The target was the bacterial large ribosomal subunit protein uL24.

Target sequence: MASSNQKNKLHVKTGDRVLVISGKDKGKIGNIKKTLLKASRVVVEGVNIVTKAMKPNPMKNIQGGLVKLEAPINASNVMLYCSKCEKPSRIRHEVLESGRKVRVCKKCGEQVD

Starting minibinder: QSPAERARRQRIVDEATAEFRRRLAEFADMDDGDRYENAMRIWMEFGDEASRSLDPITAIAVLRRPTEVIFQ

Folding the sequences together gives this model.
Amino acid sequence: MASSNQKNKLHVKTGDRVLVISGKDKGKIGNIKKTLLKASRVVVEGVNIVTKAMKPNPMKNIQGGLVKLEAPINASNVMLYCSKCEKPSRIRHEVLESGRKVRVCKKCGEQVD
Amino acid sequence: QSPAERARRQRIVDEATAEFRRRLAEFADMDDGDRYENAMRIWMEFGDEASRSLDPITAIAVLRRPTEVIFQ
């Protein structure tokens, strides 16, 4: 694996749809909410949820509740998920005729960007 | 719930959110991982304090607001 300056880059970015490939949330699919480049972690919607429970108060007929927040997971635990292929996929980079770089699904060529 | 109760709850939520932002500003120069971890720690602390001192409806709102506007 390359190391050098790539420790400030991840194979995924905010908005990408990813599959969790290892750990307790293996098999879940979600969108990246945030990348933590220095920590090499990502926050994925619906994955690694921390929950705070508020106690009910039956004396006042008050029902408790839950408040949820996604905690980061290691970026190595996710792969980009191609919606067209419906499979985890690696990407390749293409340069469009405009000169703009985009990421495409390595298998089907669908533009991820 | 009465208009006065809604206003009181909203004031409490607004004050808590402002305090959350003030505490987060202390970490503005840290890297993104450290900022996120500190934000989560503060979130947990607010939840613990809210559950001790507030009714559950207000406590949920105090904790839910940062998840909507700060953890983006």

Every structure and binding outcome here was predicted by modeling, and none was measured.

## Variant 1

The binder mutation Pro56Gly sharply reduced predicted binding relative to the incumbent, the best design so far. Pro56, in helix 3, had rested against target Ile62, whereas the variant could not be placed reliably. Glycine probably sacrificed both a nonpolar surface and backbone rigidity.

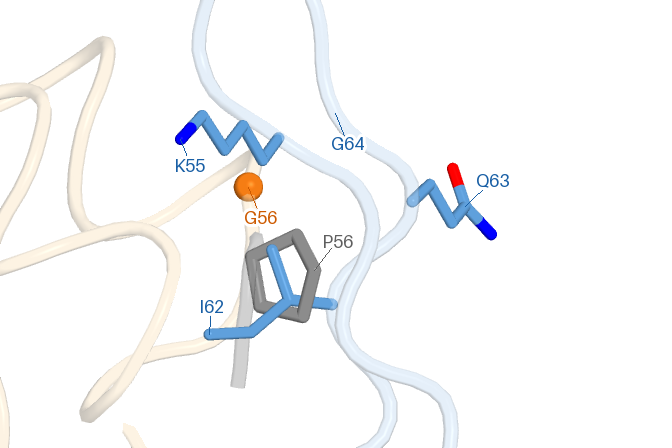
Pro56Gly near target Ile62 and Gln63, with the old side chain gray, the new one orange and target residues blue. Only one of the repeated predictions is pictured each time, with dashes for its possible hydrogen bonds; the text follows the consensus of the predictions, so the two can differ.

## Variant 2

Asp31Ser/Tyr36His/Asp48Glu had a strongly negative predicted effect. Asp31 had touched target Lys38, Asp48 had formed a salt bridge with target Lys52, and Tyr36 had lain against target Lys34, Leu36, Val43 and Pro72. No dependable complex emerged, and the mutations' individual effects could not be separated.

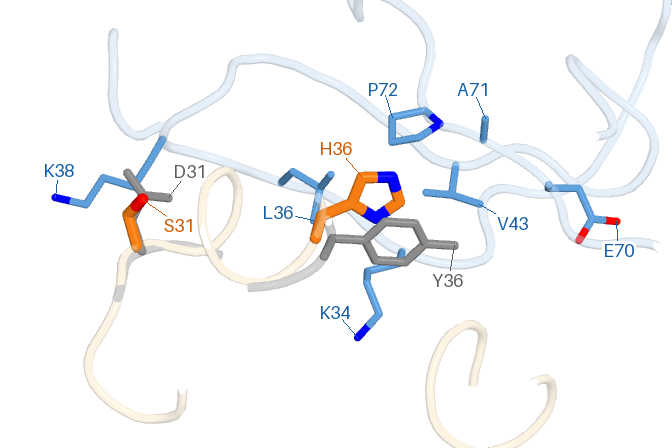
Tyr36His and Asp31Ser, laid onto the earlier pose, near target Leu36, Lys38 and Val43.

## Variant 3

With Ile60Ala, predicted binding was reduced. Ile60, in helix 3, had covered target Met54, Gly65 and Val67. The new placement was uncertain, but alanine's methyl group was probably too small to bury this nonpolar patch.

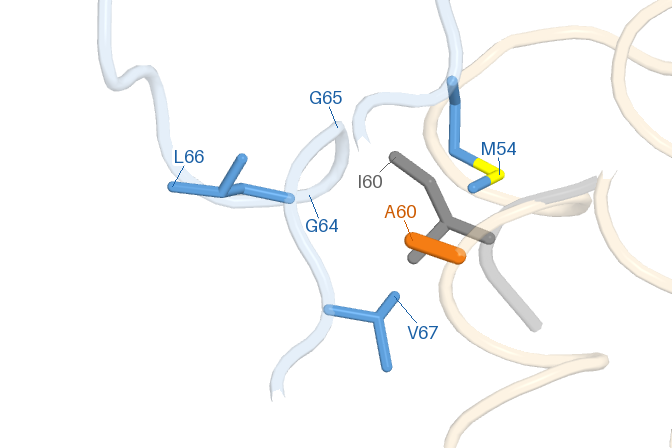
Ile60Ala beside target Met54, Gly65 and Val67.

## Variant 4

Ser51Gly improved predicted binding and became the incumbent. Ser51, in helix 2, had leaned on target Met54, which glycine only grazed, and binder Met40 lost contact with target Leu69. These losses did not explain the gain, although removing a hydroxyl beside methionine may have helped.

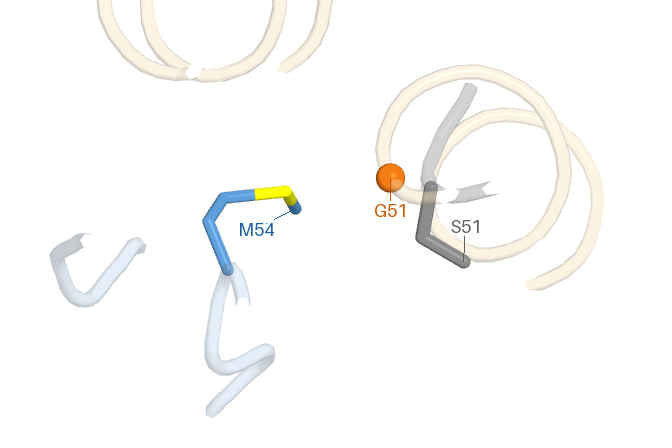
Ser51Gly beside target Met54.

## Variant 5

The predicted effect of Ala18Pro was strongly negative. Ala18 sat in helix 1 without consistently touching the target, yet the variant had no reliable placement. Proline cannot donate a backbone hydrogen bond, so it probably distorted a helix that supported the binding face.

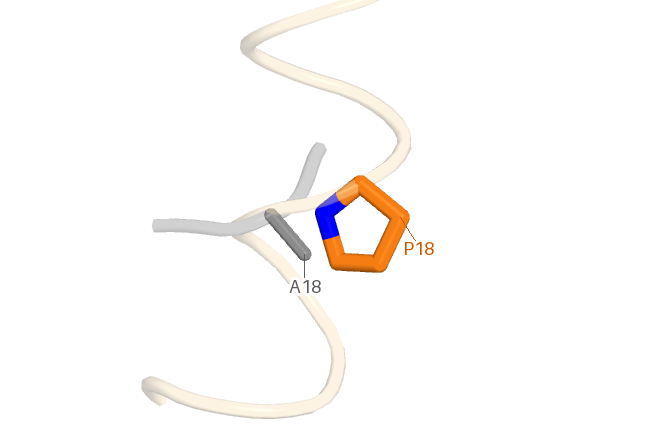
Ala18Pro, laid onto the earlier pose, with no target residue close enough to draw.

## Variant 6

Predicted binding was greatly reduced by Tyr36Arg. From helix 2, tyrosine had nestled among target Lys34, Leu36, Val43 and Pro72 while hydrogen-bonding to the backbone of target Glu70. The variant's position was unresolved. A flexible, positive side chain was probably a poor substitute for a ring in this largely nonpolar site bordered by lysine.

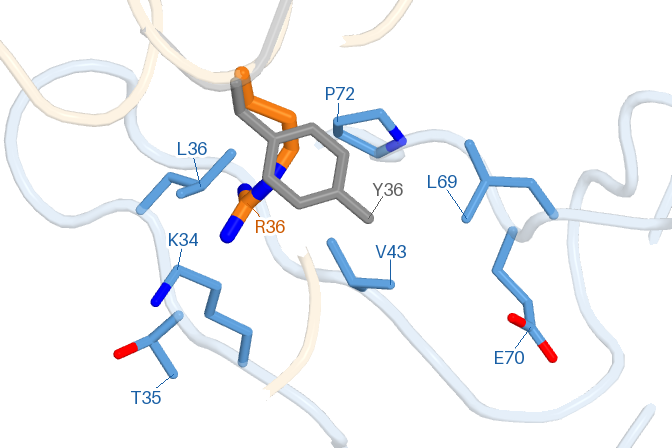
Tyr36Arg, laid onto the earlier pose, near target Lys34, Leu36, Val43 and Pro72.

## Variant 7

Asp32Glu/Trp43Phe/Leu63Phe also greatly reduced predicted binding. Asp32 had hydrogen-bonded to the backbone of target Leu37, while Trp43 and Leu63 had both pressed against target Lys52 and Val67. No trustworthy arrangement remained. Each mutation kept its chemical class but changed size, suggesting that shape mattered at one or more of these sites.

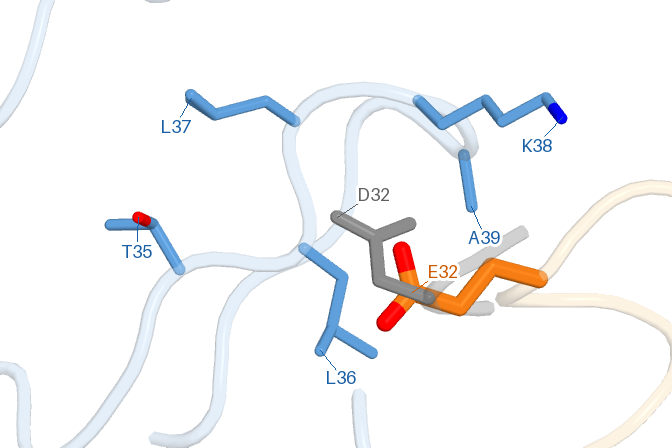
Asp32Glu near target Leu36, Leu37 and Lys38.

## Variant 8

For Tyr36Pro, the predicted effect was strongly negative, and the complex could not be modeled with confidence. Like arginine, proline lacked the aromatic ring that had met target Leu36 and Val43. It also offered no hydroxyl to the backbone of target Glu70 and may have strained helix 2.

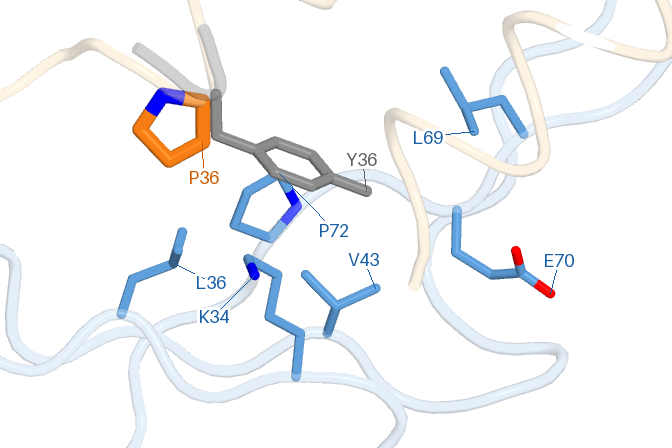
Tyr36Pro, laid onto the earlier pose, near target Leu36, Val43 and Glu70.

## Variant 9

Glu37His reduced predicted binding. Glu37, in helix 2, had formed a salt bridge with target Arg41, whereas histidine made no lasting contact. Binder Met40 regained target Leu69, but the net result was still a loss. This variant alone could not distinguish the missing charge from an awkward fit of the ring.

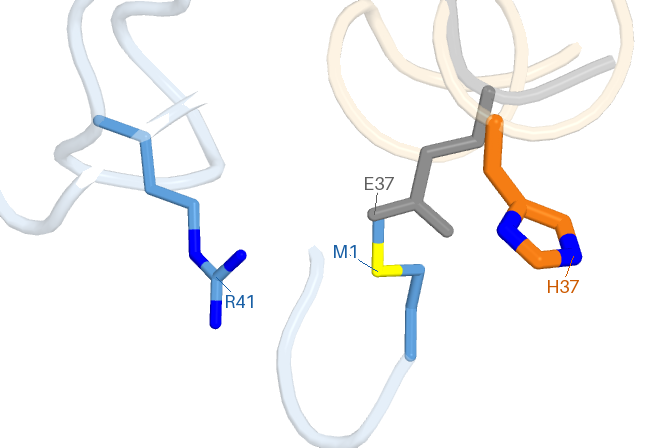
Glu37His near target Arg41.

## Variant 10

Arg64His left predicted binding much reduced. Arg64 had reached from helix 3 to hydrogen-bond with the backbone of target Leu66. Histidine gave no credible placement, perhaps because its short, rigid side chain could not reach along that strand.

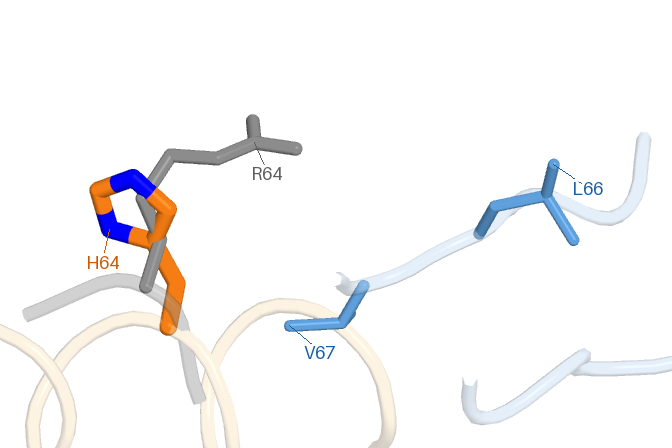
Arg64His near target Leu66 and Val67.

## Variant 11

Asp32Tyr/Pro56Ala/Ile60Phe had a large negative predicted effect, leaving the binder's position uncertain. It replaced the aspartate bonded to target Leu37, the proline against target Ile62 and the isoleucine over target Met54 and Val67. Positions 56 and 60 had already proved sensitive, but no single mutation could be blamed.

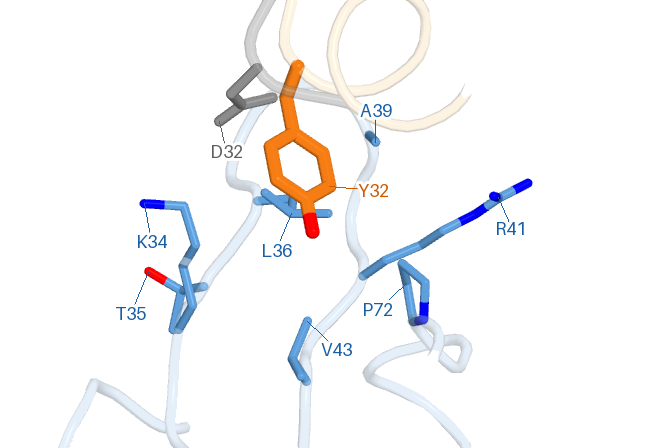
Asp32Tyr, laid onto the earlier pose, near target Leu36, Ala39 and Arg41.

## Variant 12

Under Tyr36Phe/Leu63Glu/Phe71Trp, predicted binding was sharply reduced. Position 36 lost the hydroxyl directed at target Glu70, position 63 brought charge to a site beside target Met54 and Val67, and position 71 grew larger next to target Leu69. With no reliable complex, any of these remained a plausible cause.

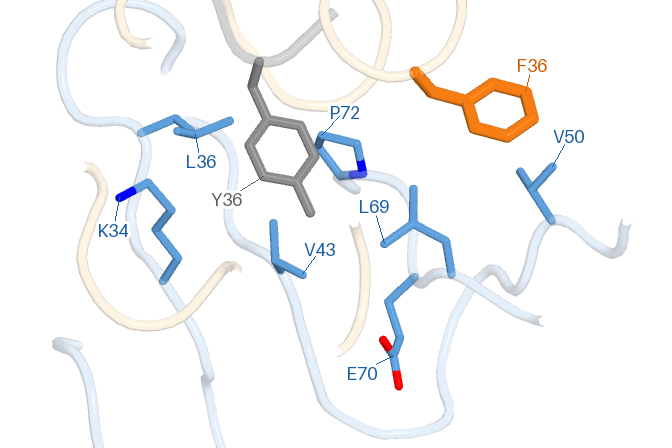
Tyr36Phe, laid onto the earlier pose, near target Leu36, Val43 and Glu70.

## Variant 13

The predicted effect of Tyr36Phe/Ile60Trp/Arg64Val was strongly negative. The variant, which could not be confidently placed, removed the groups that had bonded to the backbones of target Glu70 and Leu66. Tryptophan may also have crowded target Met54 and Val67. Because Tyr36Phe was never tried alone, the hydroxyl's own value stayed unknown.

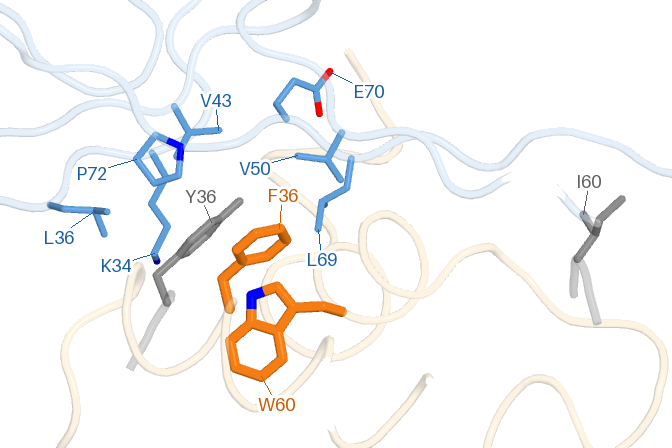
Tyr36Phe and Ile60Trp, laid onto the earlier pose, with target Leu36, Val43 and Glu70 drawn.

## Variant 14

Glu37Gln left predicted binding essentially unchanged, and the incumbent stayed. The salt bridge to target Arg41 disappeared, and glutamine formed nothing persistent in its place. The bridge therefore seemed dispensable, and histidine's earlier penalty probably reflected something besides lost charge, perhaps its shape.

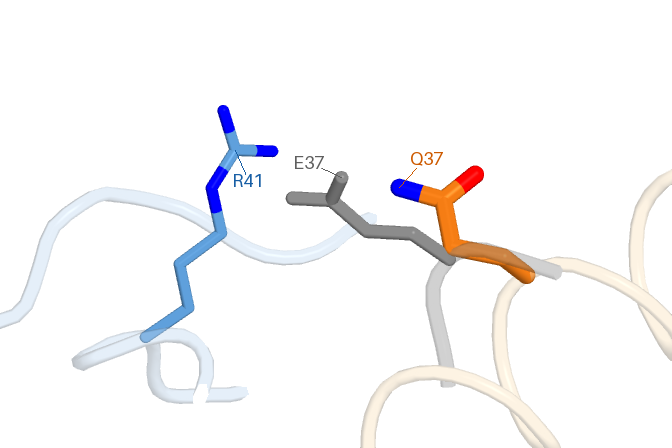
Glu37Gln near target Arg41.

## Variant 15

Pro66Leu greatly improved predicted binding and was carried forward. Neither residue at this helix 3 position consistently touched the target. Elsewhere, binder Met40 regained target Leu69, binder Met44 met target Val50, and the backbone of binder Ile70 hydrogen-bonded to target Lys34, while binder Thr67 lost target Leu69. Removing proline probably let the helix adopt a more regular shape and seat its end better.

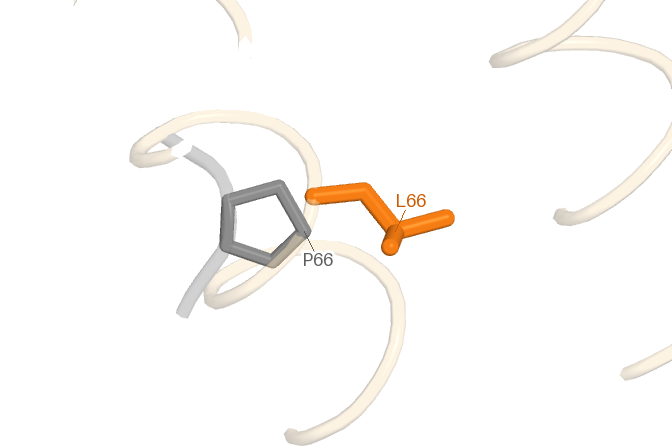
Pro66Leu, with no target residue close enough to draw.

## Variant 16

With Ile60Ser, predicted binding was heavily reduced against the new incumbent. Serine only skimmed target Met54, Gly65 and Val67, which isoleucine had covered. Together with the alanine result, this suggested that the patch needed a substantial hydrophobic side chain.

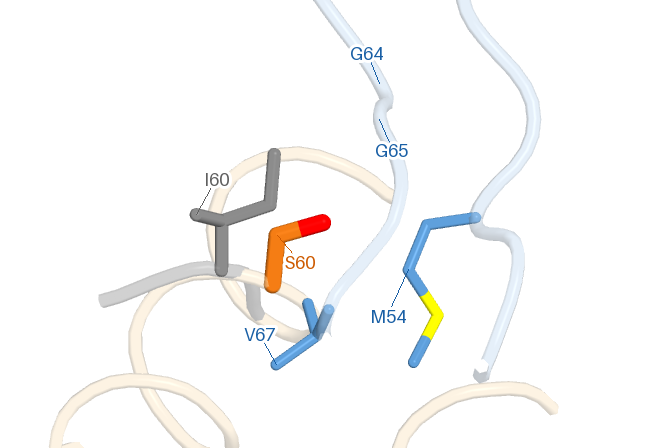
Ile60Ser beside target Met54, Gly65 and Val67.

## Variant 17

Met40Ser had a strongly negative predicted effect. Methionine had extended from helix 2 onto target Leu69 and Ala71, whereas serine kept only a faint contact with Leu69. The short, polar side chain probably left this nonpolar surface poorly buried.

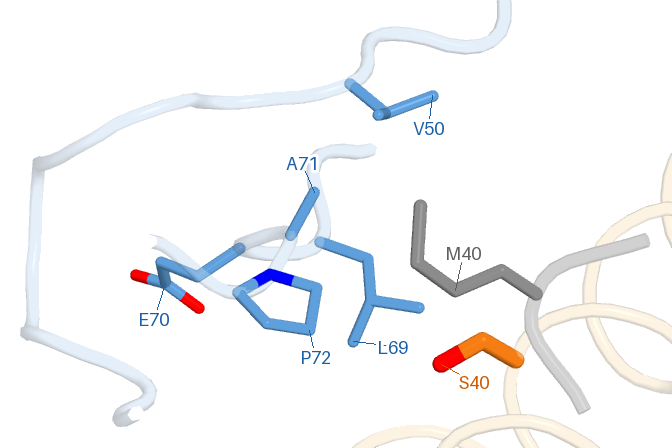
Met40Ser near target Leu69, Ala71 and Pro72.

## Variant 18

Glu37Asp/Ile42Val/Phe71Leu improved predicted binding and became the incumbent. Asp37 kept the salt bridge to target Arg41, and position 42 stayed off the interface. Leu71 retained phenylalanine's contacts with target Lys33 and Leu69 but gave up Lys34 and Val43.

Elsewhere, the backbone of binder Gly33 gained a hydrogen bond to target Arg41, binder Met40 reached target Pro72, and binder Arg64 settled against target Val67. A small repositioning may have helped, but no mutation could be credited individually.

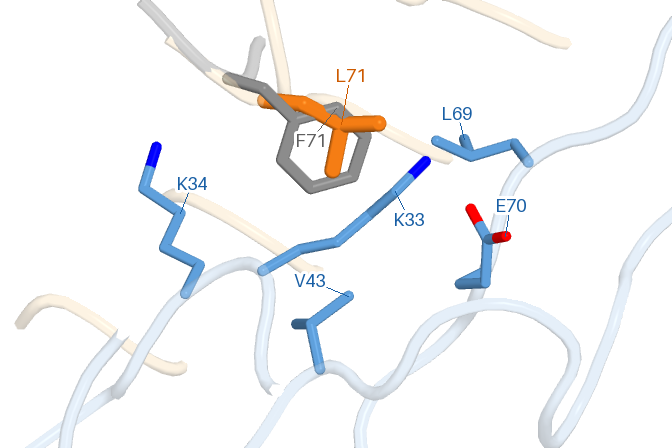
Phe71Leu near target Lys33, Lys34, Val43 and Leu69.

## What the target wants

The best design combined Glu37Asp/Ile42Val/Ser51Gly/Pro66Leu/Phe71Leu. Its interface was modeled with confidence, and its predicted binding was greatly improved over the start.

Final minibinder: QSPAERARRQRIVDEATAEFRRRLAEFADMDDGDRYDNAMRVWMEFGDEAGRSLDPITAIAVLRRLTEVILQ

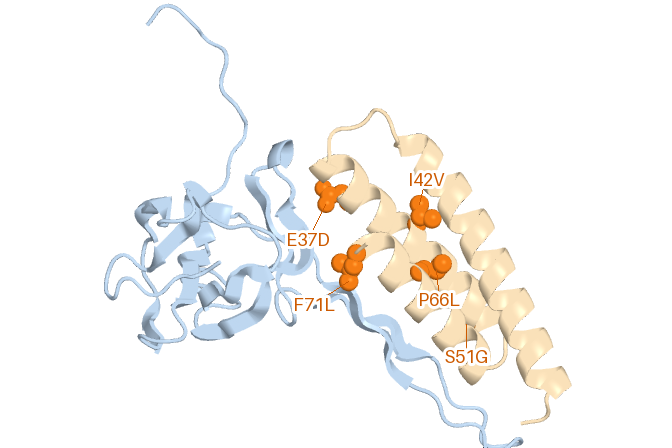
The final complex, with the target pale blue, the binder pale orange and side chains that differ from the start as orange spheres.

The predictions favored hydrophobic coverage of the target's strands by binder helices 2 and 3. Single mutations supported tyrosine at 36 against target Leu36, Val43 and Pro72, methionine at 40 over target Leu69 and Ala71, and isoleucine at 60 over target Met54 and Val67. They also supported proline at 56 beside target Ile62 and a long arginine at 64, which finally lay against target Val67. Binder Trp43 and Leu63 covered target Lys52 and Val67, though neither was tested alone.

Around this core, the favored design kept binder Asp32 bonded to the backbone of target Leu37 through Ala39, and binder Asp48 paired with target Lys52. These also were changed only in combinations. Position 37 accepted an acid or glutamine, position 51 did better as glycine than serine, and position 71 accommodated leucine.

The predictions disfavored small side chains at 40 and 60, arginine or proline at 36, glycine at 56, and histidine at 37 or 64. They also disfavored proline at helical positions 18 and 66, where well-formed helices appeared to matter even without direct contact with the target.